# Fitting a nanobody to the strands of the chaperone Tir

The surface this nanobody covers on the molecular chaperone Tir from Fulvivirga is made mostly of β-strands. It offers a hydrophobic patch, a glycine-containing loop and several charged side chains.

Target sequence (possibly a single domain): MDLNAFMQTYAEEIGGEYSEYDSKTSIIIVPLADDRFQTVLGKLKYSPRFDQLSIEFISKVCLYEPKMNLKALLEENANLNHSRFVISDEYIHVEAASFVDSATEEILKEIIQEVANVADEYEYKLTGEDIH

Starting nanobody: EVQLVESGGGLVKPGGSLRLSCAASGFTDDIGWKAWFRQAPGKEREFVSKITSAGSTYYADSVKGRFTISRDNAKNSLYLQMNSLRAEDTAVYYCARLYLEGFTAKLIWGQGTLVTVSS

Here is the predicted structure of the unmutated complex.
Amino acid sequence: MDLNAFMQTYAEEIGGEYSEYDSKTSIIIVPLADDRFQTVLGKLKYSPRFDQLSIEFISKVCLYEPKMNLKALLEENANLNHSRFVISDEYIHVEAASFVDSATEEILKEIIQEVANVADEYEYKLTGEDIH
Amino acid sequence: EVQLVESGGGLVKPGGSLRLSCAASGFTDDIGWKAWFRQAPGKEREFVSKITSAGSTYYADSVKGRFTISRDNAKNSLYLQMNSLRAEDTAVYYCARLYLEGFTAKLIWGQGTLVTVSS
Repeated sequence: MDLNAFMQTYAEEIGGEYSEYDSKTSIIIVPLADDRFQTVLGKLKYSPRFDQLSIEFISKVCLYEPKMNLKALLEENANLNHSRFVISDEYIHVEAASFVDSATEEILKEIIQEVANVADEYEYKLTGEDIH
Repeated sequence: EVQLVESGGGLVKPGGSLRLSCAASGFTDDIGWKAWFRQAPGKEREFVSKITSAGSTYYADSVKGRFTISRDNAKNSLYLQMNSLRAEDTAVYYCARLYLEGFTAKLIWGQGTLVTVSS
């Protein structure tokens, strides 16, 4: 599979946008309901544990604050199919990964949609405001 | 701050032509698509045409073959050439742009320009 060609074609298909940000990072903008959009970063990364290239999909939720209920986020991870909440660089993110050699177009579409939609949903739930 | 300003609307007879322009300012990059939408009185806003950052163009079925979207990145301008205009093309036409502020995707609209197609 030509990953960049797939990402470009899929982004256009869903009414979003795809762009290369740097040599290892790309951006897909995913349209949501009510003229909202969510940015998902795709990062190529070597997985030393499995000796393979992976693609990680990451979307930012919000700034982490100590009063947030992290236990509830960990419990919600069990309800997600592909992704998980993580804390990185003081932000809560939704992340998923797939090995490049075994990735199918169908799985990548599911990952991108879950990451975008869960990040958008929990941005509102955790901050009380949807950032458009 | 970002801004979109449409111009070129007016009154035109059926079969005539108009060219709409949209001047953009305050944007830091070209990521995201640029588009025209329109809204007739009492109707929902509808898609007319889009050009992606890569230059691919898309049109609503109702305007294919009659309208042409184009851009001039050096002038930060988007255009819509409208030919063979019909009464049903009467609407306020809006310029829209999907863009990034940081890594947050946003949709911005212009104020609109009125196109009236009438005998």

Residues are numbered sequentially along each chain, not by an antibody scheme. The target's hydrophobic patch includes Tyr21, Ile27, Ile29, Pro31, Phe37 and Leu41, and the site's charges come from Glu12, Glu17, Asp35 and Lys60. The nanobody meets this surface with its three binding loops, CDR1, CDR2 and CDR3.

All structures and binding effects here are computational predictions, with no experimental measurement behind them. Each round makes one substitution in the incumbent, the best design so far.

## CDR3 and the target's charged residues

Round 1. What does L107R do, replacing a CDR3 leucine with arginine?

Result: Predicted binding is improved. Leu107 lies against the target's Asp35 and Phe37. Arginine keeps the Phe37 contact and hydrogen-bonds to the Asp35 backbone, plausibly suiting a spot that is part greasy, part polar. Other contacts shift too: binder Lys50 replaces Trp33 in bonding to target Gly15, and binder Tyr58 and Phe103 lose hydrogen bonds. L107R is carried forward.

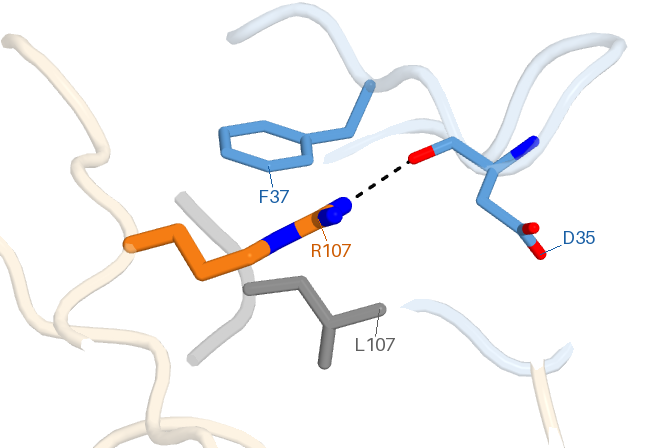
L107R beside target Asp35 and Phe37, with the old side chain gray, the new one orange and target residues blue. Only one of the repeated predictions is pictured each time, with dashes for its possible hydrogen bonds; the discussion ignores those that don't recur across predictions.

Round 2. How does T104D, which brings a negative charge into CDR3, fare?

Result: It scores far above the incumbent. Thr104 only grazes the target's Thr39 and Lys60, whereas aspartate forms a salt bridge with Lys60. Giving an underused position an oppositely charged partner probably explains the gain. The incumbent now carries L107R+T104D.

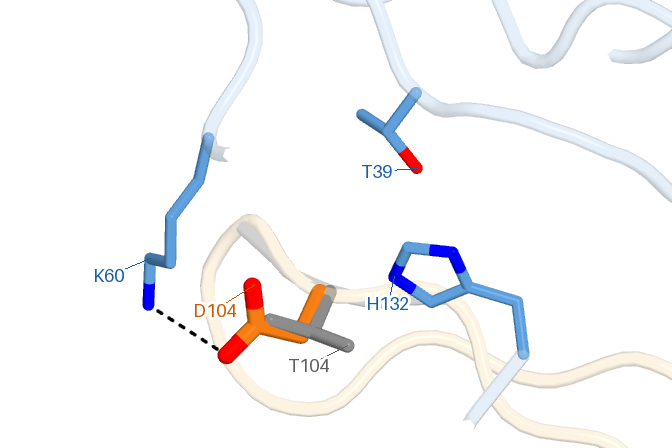
T104D with target Thr39, Lys60 and His132.

## CDR1 and CDR2 along the target's Glu17 strand

Round 3. What follows from W33F, a smaller aromatic ring in CDR1?

Result: Predicted affinity decreases sharply. Trp33 spans the target's Gly16, Glu17, Ile29, Pro31 and Phe37. Phenylalanine retains only the contact and backbone hydrogen bond with Glu17, apparently lacking the reach to cover the hydrophobic patch. A new salt bridge from binder Arg107 to target Asp35 does not compensate, and Trp33 stays.

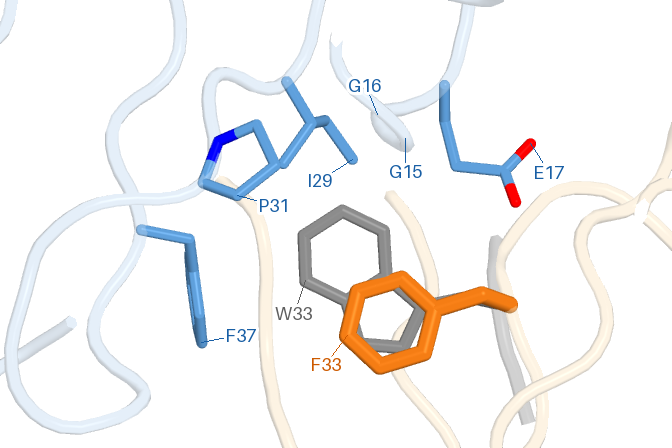
W33F among target Gly15, Gly16, Glu17, Ile29, Pro31 and Phe37.

Round 4. What happens when S53M puts methionine into CDR2?

Result: The design scores far below the incumbent. Ser53 hydrogen-bonds to target Glu17 through both backbone and side chain. Methionine cannot be placed reliably in the model, so its contacts are unknown, though losing the serine hydroxyl is a plausible cost.

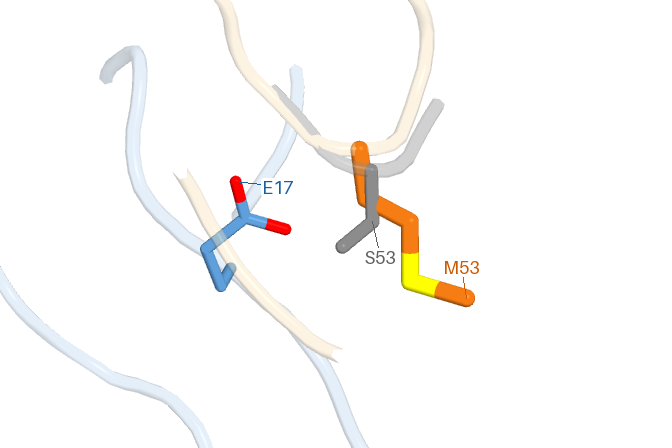
S53M near target Glu17.

Round 5. How does I31Q, a polar substitution in CDR1, affect the design?

Result: Predicted binding is greatly reduced. Binder Ile31 rests against target Ser19, and glutamine hydrogen-bonds to that residue instead. An added hydrogen bond need not be a net gain, since polar groups must give up water to form it, but the contacts alone do not explain so large a drop.

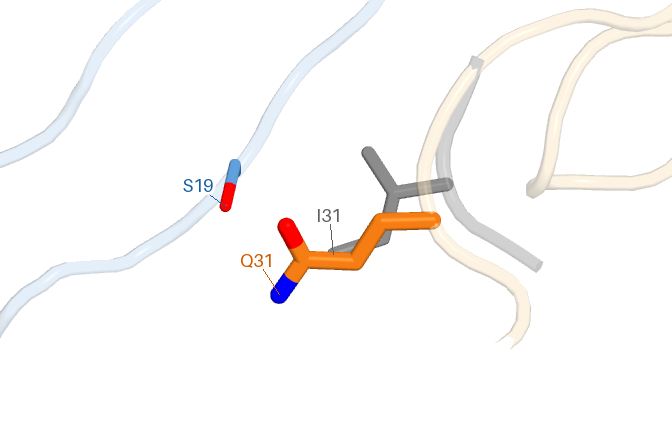
I31Q next to target Ser19.

## CDR3 over the hydrophobic patch

Round 6. What is the effect of F103Y, which adds a hydroxyl to a CDR3 ring?

Result: Predicted affinity decreases. Both rings touch the target's Tyr21, Ile27 and Leu41, and the hydroxyl gains no hydrogen bond to the target, so it may be unwelcome in these nonpolar surroundings. Binder Trp33 also loses contact with target Gly16, Ile29 and Pro31. Phe103 is retained.

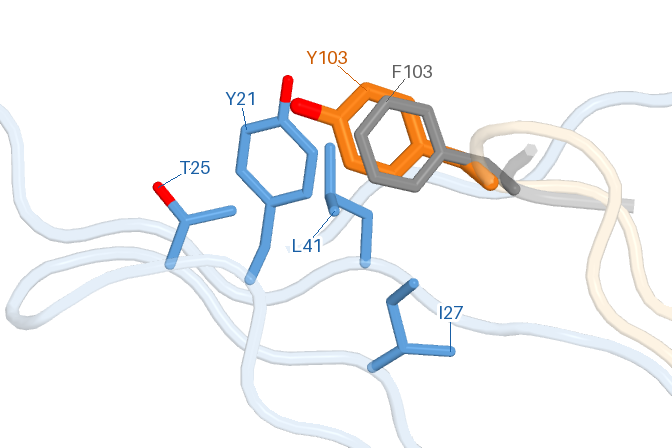
F103Y with target Tyr21, Thr25, Ile27 and Leu41.

Round 7. And G102I, which gives the neighbouring glycine a branched side chain?

Result: This variant falls far below the incumbent. Gly102 only brushes target Ile27. Isoleucine reaches target Tyr21, but the binder loses the Asp104 salt bridge, the Ala105 contact with target Ile29 and the Trp33 contact with target Pro31. Glycine may permit a loop shape that positions its neighbours.

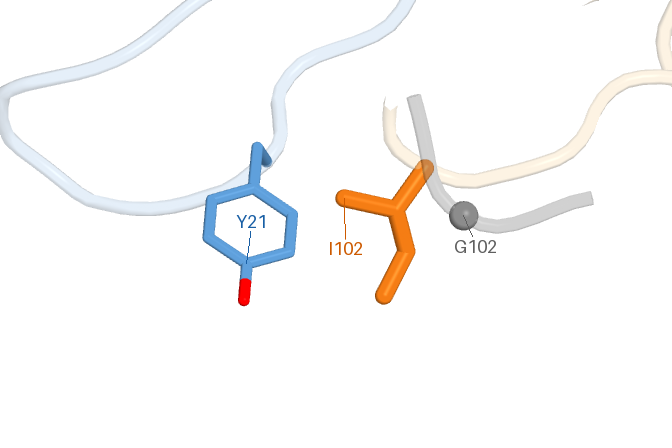
G102I beside target Tyr21.

## CDR2 and the target from Glu12 to Tyr18

Round 8. What does histidine do in CDR2, through S53H?

Result: Predicted binding is much reduced. His53 keeps the backbone hydrogen bond to target Glu17 but lacks the one made by serine's side chain. Binder Trp33 also parts from target Gly16, Ile29 and Pro31, suggesting that the bulkier residue disturbs the fit nearby.

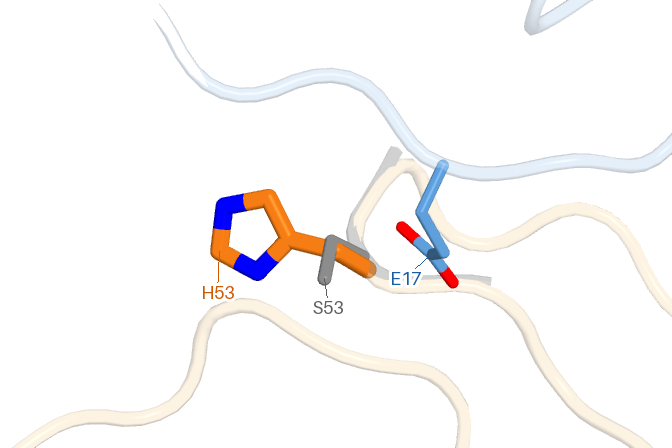
S53H with target Glu17.

Round 9. How does A54V, a modest enlargement in CDR2, compare?

Result: It scores far below the incumbent. Alanine and valine both touch Glu12 on a target helix. Elsewhere, binder Phe47 gains contact with target Asp35 and binder Leu98 with target Glu17, while Trp33 loses target Gly16, Ile29 and Pro31. The branched side chain may shift how the nanobody sits.

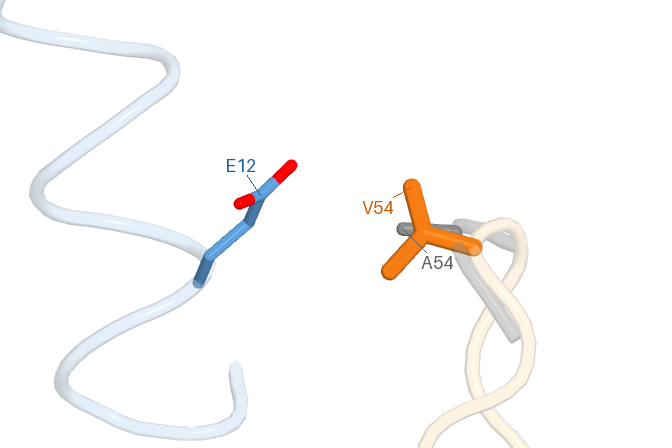
A54V against target Glu12.

Round 10. What comes of S53R, a positive charge near the target's Glu17?

Result: Predicted affinity decreases greatly. Arginine keeps the backbone bond to Glu17 and reaches the backbone of target Tyr18, but forms no salt bridge. Serine's side-chain bond is gone, as are the Trp33 contacts with target Gly16, Ile29 and Pro31. With methionine and histidine, this suggests the position favors a small hydrogen-bonding residue.

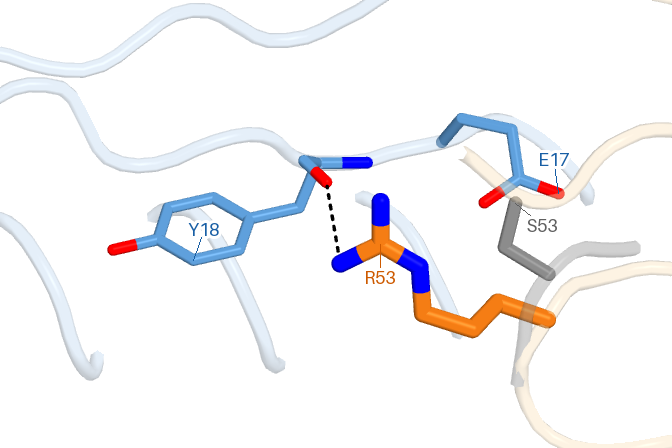
S53R with target Glu17 and Tyr18.

Round 11. What changes with K50H, exchanging a CDR2 lysine for histidine?

Result: Predicted binding is strongly reduced. Lys50 hydrogen-bonds to the backbone of target Gly15, while histidine, probably too short, makes no lasting target contact. Binder Ile31 picks up target Glu17 and Ile29, but Trp33 again loses Gly16, Ile29 and Pro31 on the target.

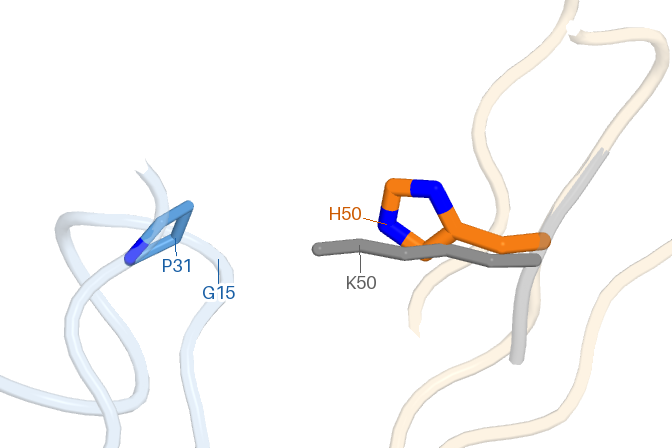
K50H near target Gly15 and Pro31.

Round 12. Where does T52H, also in CDR2, place the design?

Result: It lands far below the incumbent. Thr52 sits at the edge of contact with the target's Gly15, Gly16 and Glu17. Histidine's modelled position is too uncertain to interpret, so crowding against this loop is only a guess.

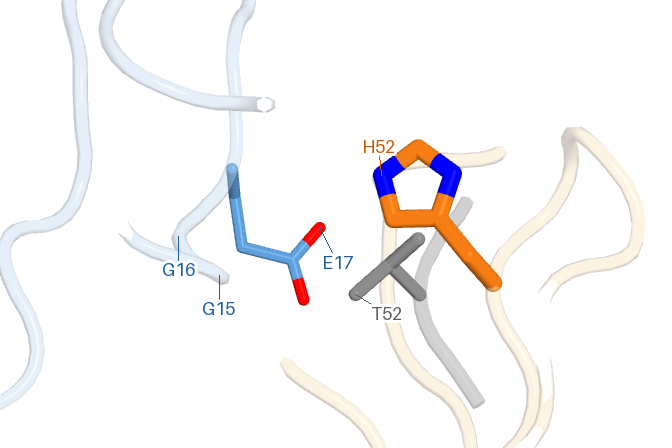
T52H by target Gly15, Gly16 and Glu17.

## CDR1 and CDR3 across the strands

Round 13. What does G32Y do, placing a ring beside the binder's Trp33?

Result: Predicted affinity decreases. Gly32 hardly meets target Glu17, whereas tyrosine lies against Glu17 and Ser19 and hydrogen-bonds to the latter. These added contacts do not explain the decline; perhaps CDR1 benefits from glycine's backbone freedom.

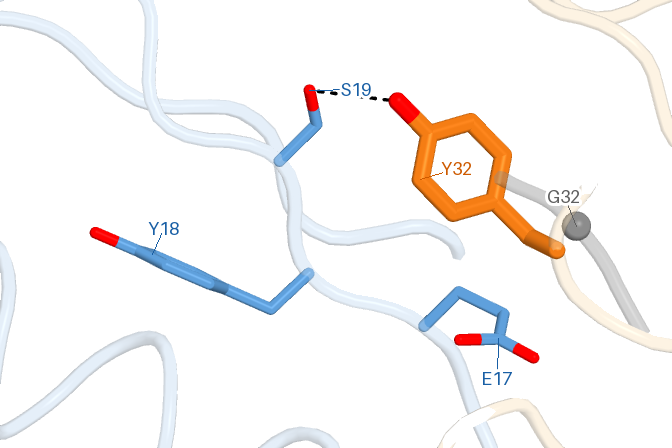
G32Y with target Glu17, Tyr18 and Ser19.

Round 14. How does R107K, trading one positive side chain for another, turn out?

Result: The design scores far below the incumbent. Like arginine, lysine bonds to the target's Asp35 backbone and touches its Phe37, so the local contacts do not account for the difference. Binder Trp33 loses target Gly16, Ile29 and Pro31, hinting that arginine helps support the wider fit.

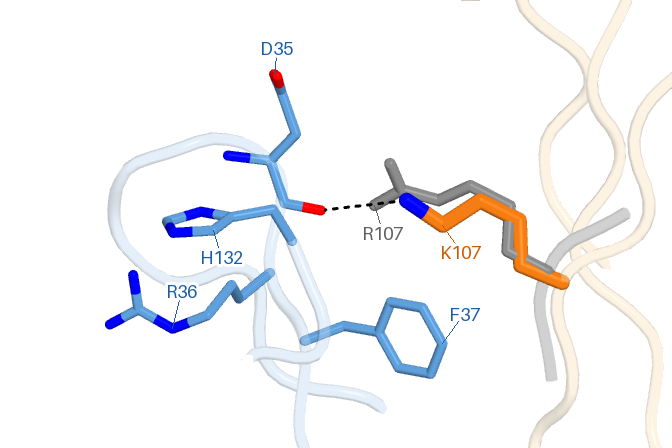
R107K among target Asp35, Arg36, Phe37 and His132.

Round 15. What about G102W, a large aromatic residue in CDR3?

Result: Predicted binding is reduced. Tryptophan, like glycine, only skims target Ile27. Binder Leu98 gains target Glu17, but Phe103 loses target Tyr21, Ala105 loses target Ile29 and Trp33 loses target Pro31. As with isoleucine, a side chain here seems to unsettle the loop.

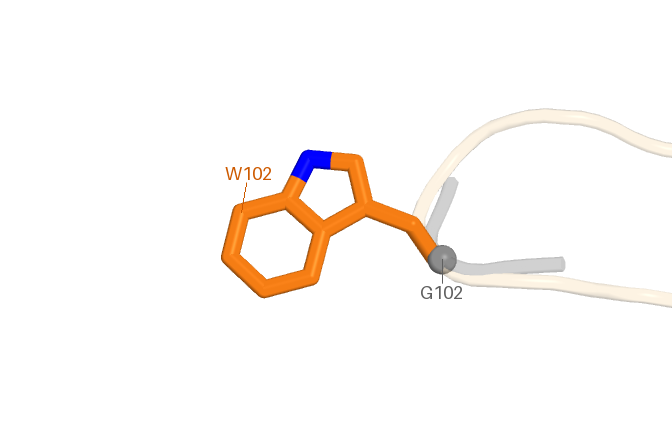
G102W, with no target residue close enough to be drawn.

Round 16. What happens with R107I, a branched hydrocarbon in place of arginine?

Result: Predicted affinity decreases steeply. Isoleucine still touches target Phe37, but its side chain cannot bond to the target's Asp35 backbone. Binder Leu98 gains target Glu17, while Trp33 loses target Gly16, Ile29 and Pro31. Since leucine and lysine also trail arginine, its flat, hydrogen-bonding guanidinium group may be what suits this site.

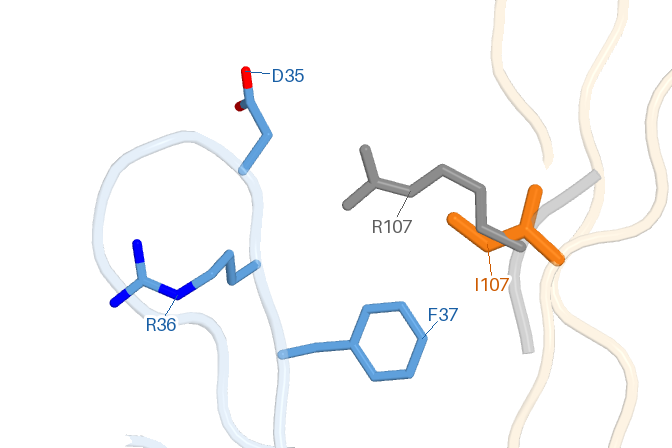
R107I with target Asp35, Arg36 and Phe37.

Round 17. How does L98I, which moves a side-chain branch in CDR3, fare?

Result: It scores above the incumbent. Both isomers contact the target's Ile29 and Phe37, but binder Gly32 now makes a backbone hydrogen bond to target Glu17, and binder Thr52 settles against target Gly15. The altered shape may let the other loops sit closer. L98I is kept.

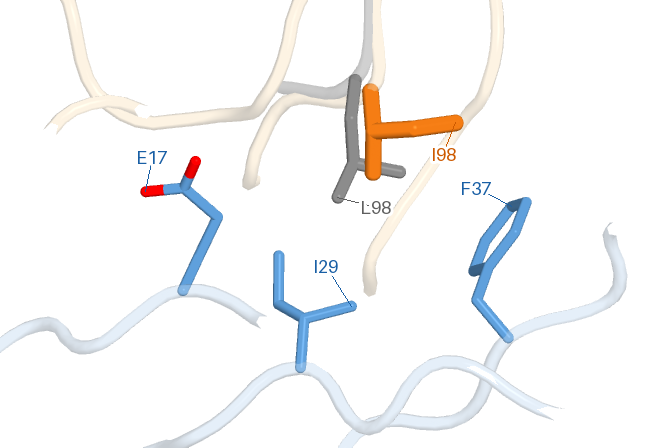
L98I with target Glu17, Ile29 and Phe37.

## The whole interface

The best design overall carries L98I+T104D+L107R. It scores far above the starting nanobody, and its interface is predicted with confidence.

Final sequence: EVQLVESGGGLVKPGGSLRLSCAASGFTDDIGWKAWFRQAPGKEREFVSKITSAGSTYYADSVKGRFTISRDNAKNSLYLQMNSLRAEDTAVYYCARIYLEGFDAKRIWGQGTLVTVSS

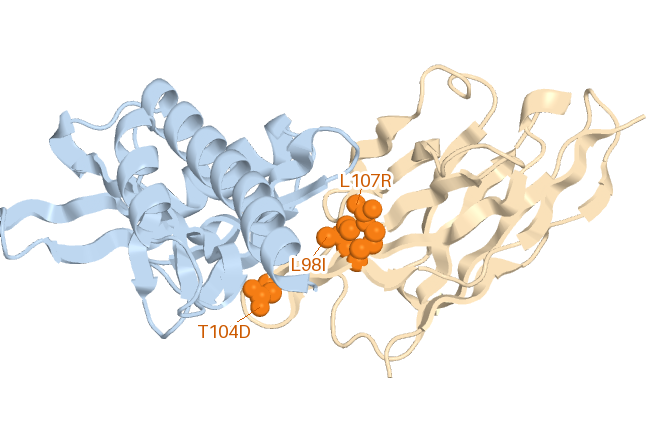
The final complex, with the target pale blue, the binder pale orange and the side chains that differ from the start as orange spheres.

The predictions favor a binder that covers the target's hydrophobic patch with closely fitted side chains. Tryptophan at 33 reaches from the glycine loop to target Phe37, and phenylalanine at 103 meets target Tyr21, Ile27 and Leu41. Binder Ile98, Leu100 and Ala105 gather around target Ile29, with Ala105 also making a backbone hydrogen bond to target Thr39.

Around that core, they favor specific polar partners: aspartate at 104 for target Lys60, arginine at 107 for the target's Asp35 backbone, serine at 53 for target Glu17 and lysine at 50 for the target's Gly15 backbone.

They disfavor the larger residues tried at binder Gly32, Thr52, Ser53, Ala54 and Gly102, and the more polar ones tried at Ile31 and Phe103. Even conservative exchanges such as W33F and R107K carry large predicted costs. Many lower-scoring variants loosen Trp33 from elsewhere in the binder, so judge a substitution by the contacts it preserves across the interface as well as by those it adds.